Substitutions in a minibinder against an anti-sigma factor antagonist

The target is an anti-sigma factor antagonist from Eubacteriales, possibly a single domain of that protein.

Target sequence: MLITADYSAGRLTIHLEGELDHHSARRGMADIERLLDEYMPRDAILDMSALTFMDSAGIALILRTERRMRRAGGRASVENPAQQPLRVLDAAGIDRMIPVRGGLRT

Starting binder sequence: MSPEEKEDAIEFYREYARYFEENFQRRMEEVLREGKEKGLSEEEVRERMEEIEREFISFLKNLLWLLLN

Backbone model:
């Protein structure tokens, strides 16, 4: 999984590309935490538009990101999940815990 | 893992495990309701319920796995 980021005006957009699974989640979380430490954003956005696959390890990554942002006085959200990641987010009930914007809502 | 890191991991797990349990219960209720409305067989309802249970266990398992590693 490839991670890139854009930062502007307190908003850090973290672009997730490829497959978010058990093999990639640990390194992915370490990369996200490093970006959060570097920028200390008010808003962290997980952009899932280029994510082709996600499993339940990806859910854990999202929640850890949200908790870290909340403890720092900020907020996290998810944007533009494709169909397969959206099914996993929906099965986990993520929208009850974290804003999910864009994509095919069900 | 330091004592502080262990406490943080436990707190994280407890917080989100509650949400997963509530979501699991909600999804089970939805399957039962949908089964009645659409006339699904008992086998079809059971298969869907088993899938929801497996997903719930997987969410809990991975929540704990990420925290410990």
């Amino acid at each position: 999984m490839l991670i890139t980021a854009d930062y502007s005006a307190g908003r850090l957009t973290i672009h997730l590309e490829g497959e978010l699974d058990h093999h990639s989640a640990r390194r992915g979380m370490a990369d996200i935490e490093r970006l959060l430490d570097e920028y200390m954003p008010r808003d962290a956005i997980l952009d899932m538009s280029a994510l082709t696959f996600m499993d339940s390890a990806g859910i854990a990554l999202i929640l850890r990101t949200e908790r870290r942002m909340r403890r720092a006085g900020g907020r996290a959200s998810v944007e533009n999940p494709a169909q397969q990641p959206l099914r996993v987010l929906d099965a986990a009930g993520i929208d009850r815990m974290i804003p999910v914007r864009g994509g095919l809502r069900t | 893992m330091s004592p502080e890191e262990k406490e943080d991991a436990i707190e994280f797990y407890r917080e989100y495990a509650r949400y997963f349990e509530e979501n699991f219960q909600r999804r089970m209720e939805e399957v039962l309701r949908e089964g009645k409305e659409k006339g699904l067989s008992e086998e079809e309802v059971r298969e869907r319920m088993e899938e929801i249970e497996r997903e719930f266990i997987s969410f809990l398992k991975n929540l704990l796995w990420l925290l410990l590693n």

All structures and binding outcomes here come from computational prediction, and none is measured.

1. Applied to the starting binder, R27W is predicted to be strongly detrimental to binding. Arg27, in the binder's first helix, lies against target Ala91 and hydrogen-bonds to its backbone. With tryptophan, the complex cannot be modelled reliably, perhaps because a rigid ring cannot reproduce the reach and hydrogen bonding of arginine. The starting design remains the baseline, the best design so far.

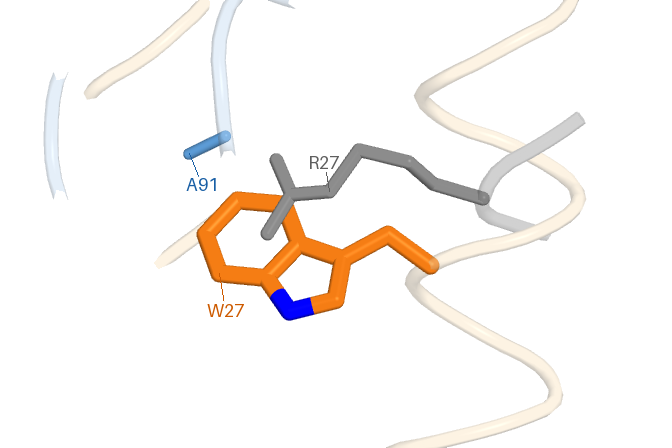
R27W beside target Ala91, with the old side chain in gray, the new one in orange and the target in blue. These views use one predicted model apiece and draw its polar contacts as dashes; the text goes by what most predictions agree on, which may be fewer bonds.

2. S58F is evaluated next, and the predicted effect on binding is very unfavorable. Ser58, in the binder's second helix, hydrogen-bonds to target Ser56. Phenylalanine removes the hydroxyl and adds considerable bulk, either of which could explain why no dependable binding arrangement emerges. The substitution is discarded.

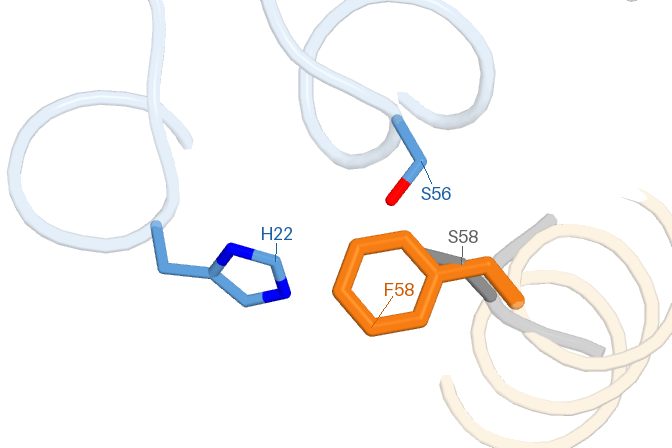
S58F with target His22 and Ser56.

3. Relative to the baseline, E15Y lowers predicted affinity. Glu15, in the binder's first helix, forms salt bridges with target Arg67 and Arg70, whereas tyrosine only rests against Arg70. Ring packing seems a poor exchange for charge pairing here, and the glutamate stays.

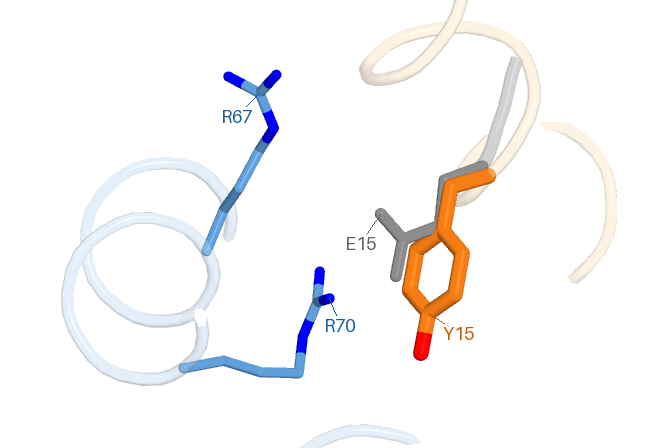
E15Y with target Arg67 and Arg70.

4. N23H is predicted to harm binding severely. Asn23, in the binder's first helix, hydrogen-bonds to the backbone of target Ala91 and Ala92. Histidine bonds to the backbone of Ala91 and Gly93 and packs against Ala92 and Gly93, while binder Phe20 gains contact with Ala92 and binder Phe59 loses Ala91. These contacts do not readily explain so large a decline. Asparagine is retained.

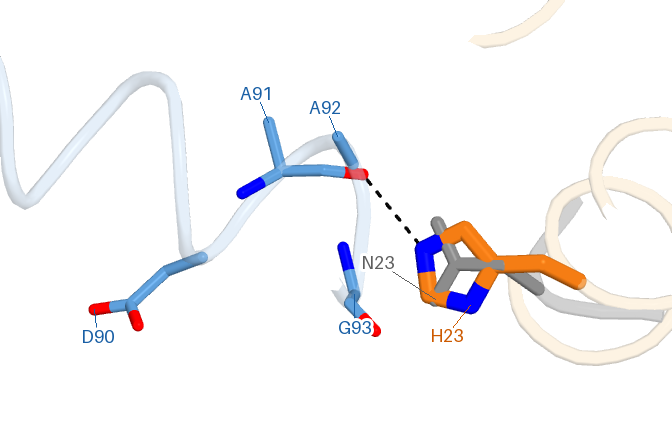
N23H with target Asp90, Ala91, Ala92 and Gly93.

5. For L63I, the computed verdict is strongly unfavorable. Binder Leu63, in the second helix, only grazes target Ala60 and Leu63, yet the isoleucine variant has no reliable modelled complex. Such faint contacts do not account for this, although branching nearer the backbone might disturb the helix or its packing. The baseline is unchanged.

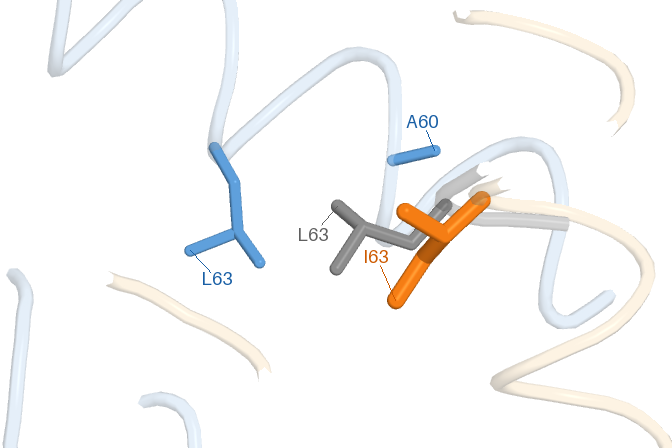
L63I in the binder, with target Ala60 and Leu63.

6. Against the same baseline, E11R reduces predicted affinity. Glu11, in the binder's first helix, forms a salt bridge with target Arg67, while the new arginine finds no stable partner. Binder Glu15 and Tyr16 also lose their contacts with Arg67, and binder Asn23 loses its bond to Ala92, although binder Phe20 gains Met97. A positive charge is probably unwelcome near the target's arginines, and the substitution is dropped.

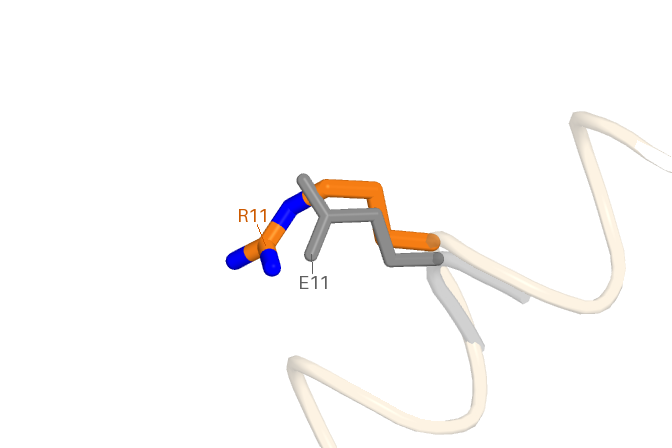
E11R, with the old binder superimposed on the new pose and no target residue near enough to draw.

7. Applied to this binder, S58K is predicted to be highly detrimental. Lysine replaces the short serine that hydrogen-bonds to target Ser56, and no convincing complex results. Like phenylalanine, it is larger and lacks a hydroxyl, so the two explanations remain unseparated. Serine is kept.

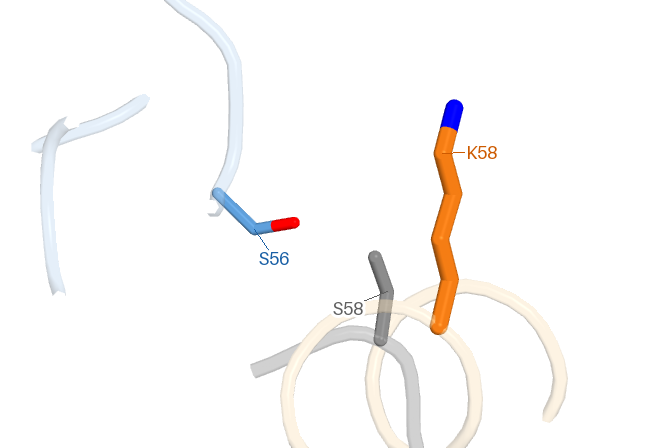
S58K with target Ser56.

8. E15G is assessed as very unfavorable for predicted binding. Glycine removes the carboxylate that pairs with target Arg67 and Arg70, leaving the binder's placement uncertain. It may fare worse than tyrosine because it offers no packing and tends to destabilize helices. It is not carried forward.

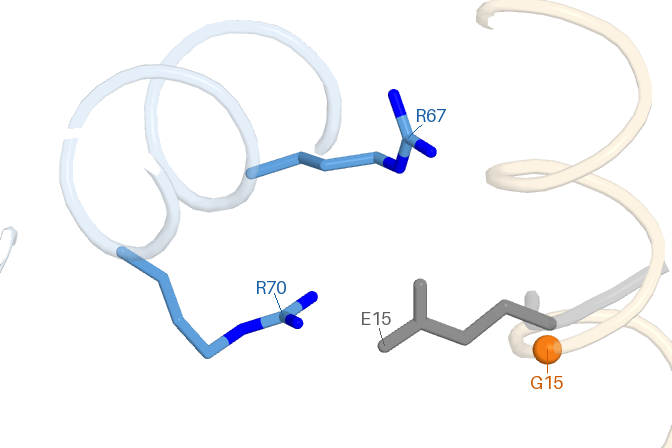
E15G with target Arg67 and Arg70, the variant superimposed on the earlier design's pose.

9. Compared with the baseline, F12D raises predicted affinity. Phe12, in the binder's first helix, packs against target Leu63, Arg64 and Arg67. Aspartate keeps the packing on Arg67 and forms salt bridges with Arg67, Arg70 and Arg71. Binder Asp8, Glu11 and Glu15 give up their salt bridges to Arg67, while binder Asp8, Tyr13 and Tyr19 gain packing on Arg71, Arg67 and Arg96, respectively. One carboxylate central to the arginine cluster apparently serves better than a hydrophobic ring. The F12D design becomes the baseline.

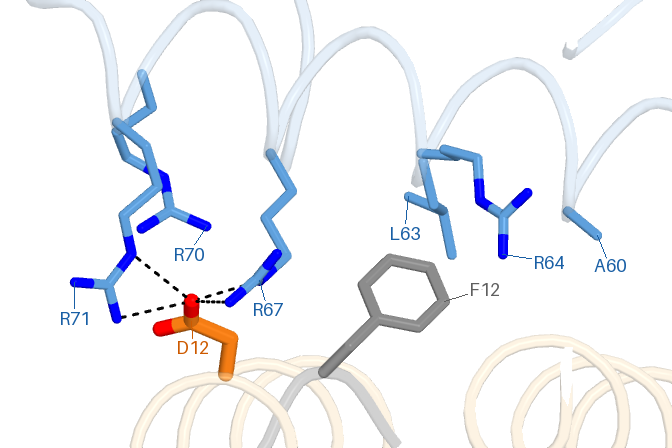
F12D with target Ala60, Leu63, Arg64, Arg67, Arg70 and Arg71.

10. Applied to the new baseline, N23H is predicted to be strongly detrimental. Binder Asn23 here hydrogen-bonds to the backbone of target Ala91, and with histidine no trustworthy complex is obtained. The same result in two backgrounds suggests that the compact amide fits this backbone better than a ring does. Asparagine stays.

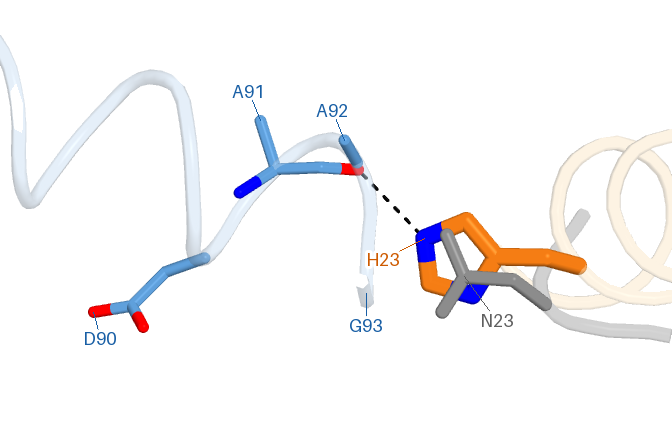
N23H in the F12D background, with target Asp90, Ala91, Ala92 and Gly93.

11. The predicted effect of S58A on binding is markedly unfavorable. The hydroxyl that bonds to target Ser56 is removed, and the complex can no longer be modelled with confidence. Since alanine adds no bulk, loss of the hydroxyl is the simplest explanation covering all three replacements. The baseline stands.

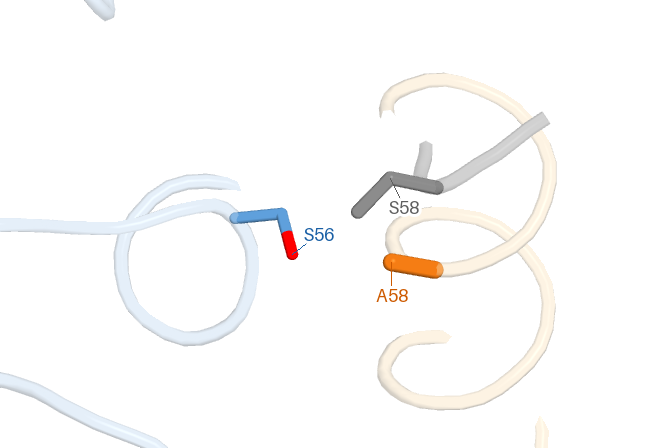
S58A with target Ser56.

12. Relative to the baseline, D12W sharply lowers predicted affinity. Tryptophan still packs against target Arg67 but forfeits the salt bridges to Arg67, Arg70 and Arg71. Binder Glu15 gains a salt bridge to Arg70, but binder Tyr13 and Tyr16 lose their packing on Arg67, and binder Asn62 loses its bond to the Ser56 backbone. Aspartate outperforms both aromatic residues, which points to charge as the requirement, and it is retained.

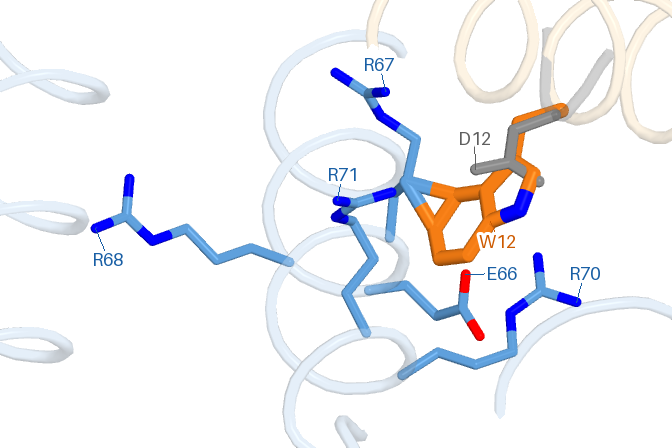
D12W with target Glu66, Arg67, Arg68, Arg70 and Arg71.

13. In the F12D background, E11R is predicted to impair binding greatly. Binder Glu11 now has no persistent contact with the target, yet arginine leaves the complex without a reliable model. A lost salt bridge cannot be the cause here, whereas repulsion from the target's arginine cluster would fit both trials of this substitution. Glutamate is kept.

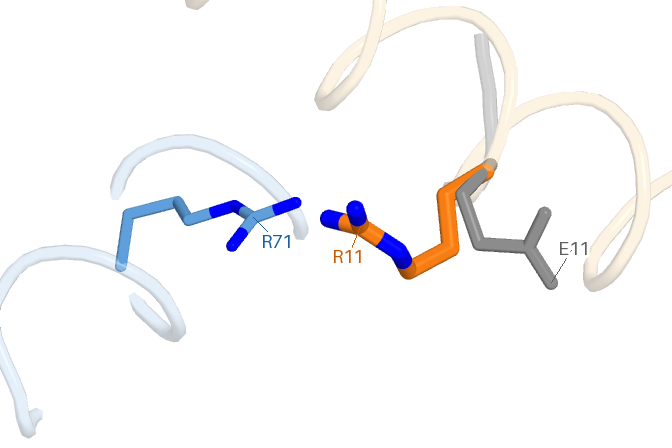
E11R in the F12D background, with target Arg71.

14. For N69R, the computed outcome is very unfavorable. Asn69, just past the binder's second helix, hydrogen-bonds to target Arg26 and makes a backbone hydrogen bond with Arg64. Arginine loses both and brings a positive charge close to target Arg26, where repulsion is likely. Binder Asn62, Leu63 and Leu66 gain some packing, while binder Tyr13, Tyr19 and Phe20 lose some. The substitution is set aside.

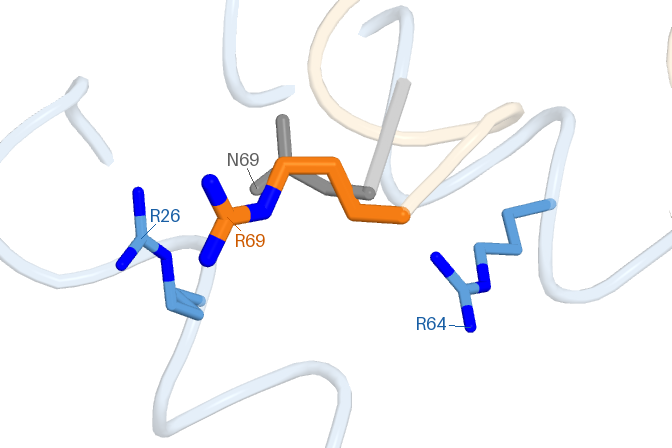
N69R with target Arg26 and Arg64.

15. Against the baseline, R27M greatly reduces predicted affinity. Methionine is long and flexible but cannot donate the hydrogen bond that binder Arg27 makes to the backbone of target Ala91, and no dependable complex forms in the model. Together with the tryptophan result, this suggests that packing alone is insufficient. Arginine remains.

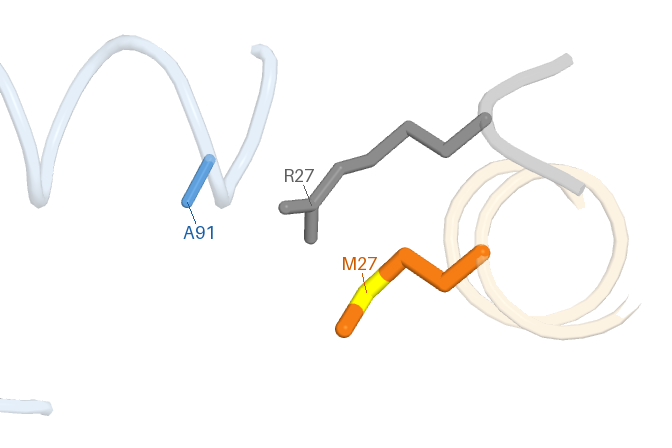
R27M with target Ala91.

16. Applied to this binder, L63W is predicted to be severely detrimental. Binder Leu63 makes only marginal contact with target Leu63, and the much larger tryptophan leaves the binding arrangement unresolved. The contacts again give little explanation, but the results for isoleucine and tryptophan together suggest a site sensitive to shape. Leucine is retained.

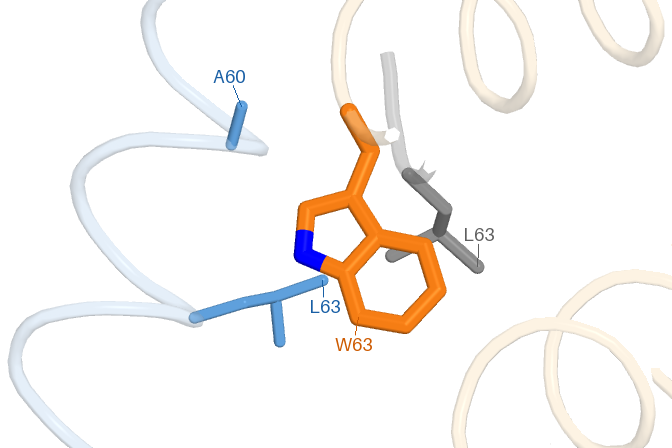
L63W in the binder, with target Ala60 and Leu63.

17. N62D is evaluated, and the predicted effect on binding is favorable. Asn62, in the binder's second helix, hydrogen-bonds to the side chain and backbone of target Ser56 and packs against Ser56 and Ala60. Aspartate hydrogen-bonds to His22, Ser56 and the Ala57 backbone, and packs against all three. Binder Leu63 now packs on target Ala60 and Leu63, and binder Trp65 on Ala25. Binder Tyr13 and Phe20 lose contact with Arg67 and Ala92, respectively, and binder Ser58 loses its bond to Ser56, so that bond is apparently not indispensable. The carboxylate probably suits the hydrogen-bond donors at the start of this target helix. N62D is carried forward.

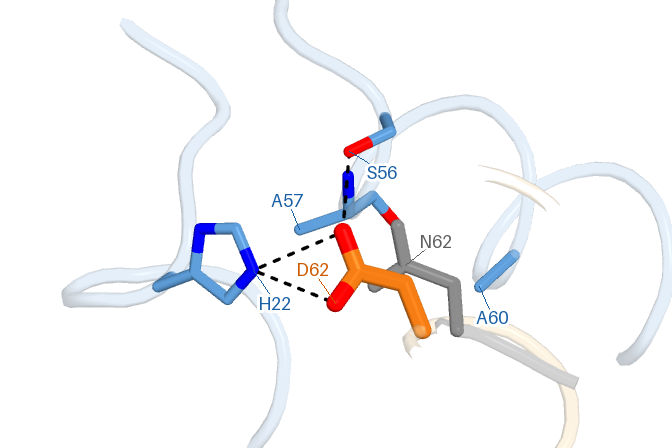
N62D with target His22, Ser56, Ala57 and Ala60.

The best design overall is F12D/N62D, which has a confidently modelled interface and is predicted to bind far better than the starting design.

Final binder sequence: MSPEEKEDAIEDYREYARYFEENFQRRMEEVLREGKEKGLSEEEVRERMEEIEREFISFLKDLLWLLLN

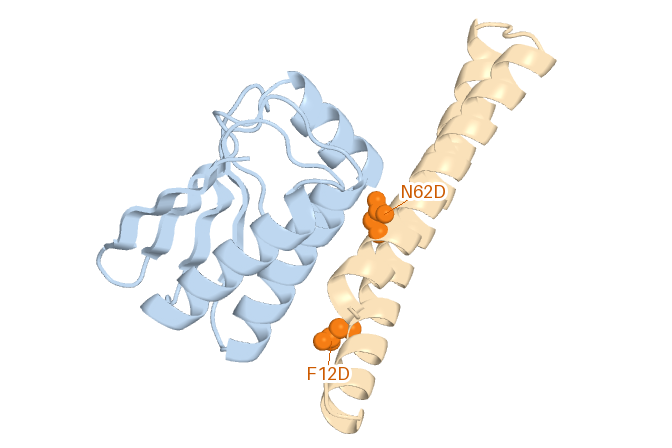
The final complex, with the target in pale blue, the binder in pale orange and the side chains that differ from the start as orange spheres.

The predictions favor a binder that meets target Arg67, Arg70 and Arg71 with acidic residues: aspartate at position 12, supported by Asp8, with Glu11 and Glu15 retained. They also favor aspartate at 62 facing target His22, Ser56 and Ala57, and the hydrogen-bond donors Asn23 and Arg27 facing the Ala91 backbone. Serine at 58 and leucine at 63 are preferred to every alternative tried.

The modelled interface also rests on binder Tyr16, Tyr19, Phe20 and Phe59, which together cover target Ile59, Leu63, Ala91, Ala92 and Met97, and on binder Trp65, Leu66 and Leu67 near the end of the second helix. These positions are not varied, so their aromatic and hydrophobic character is supported by contacts alone. The predictions disfavor arginine at binder positions 11 and 69, aromatic rings at 12, tyrosine or glycine at 15, histidine at 23, and hydrophobic replacements at 27.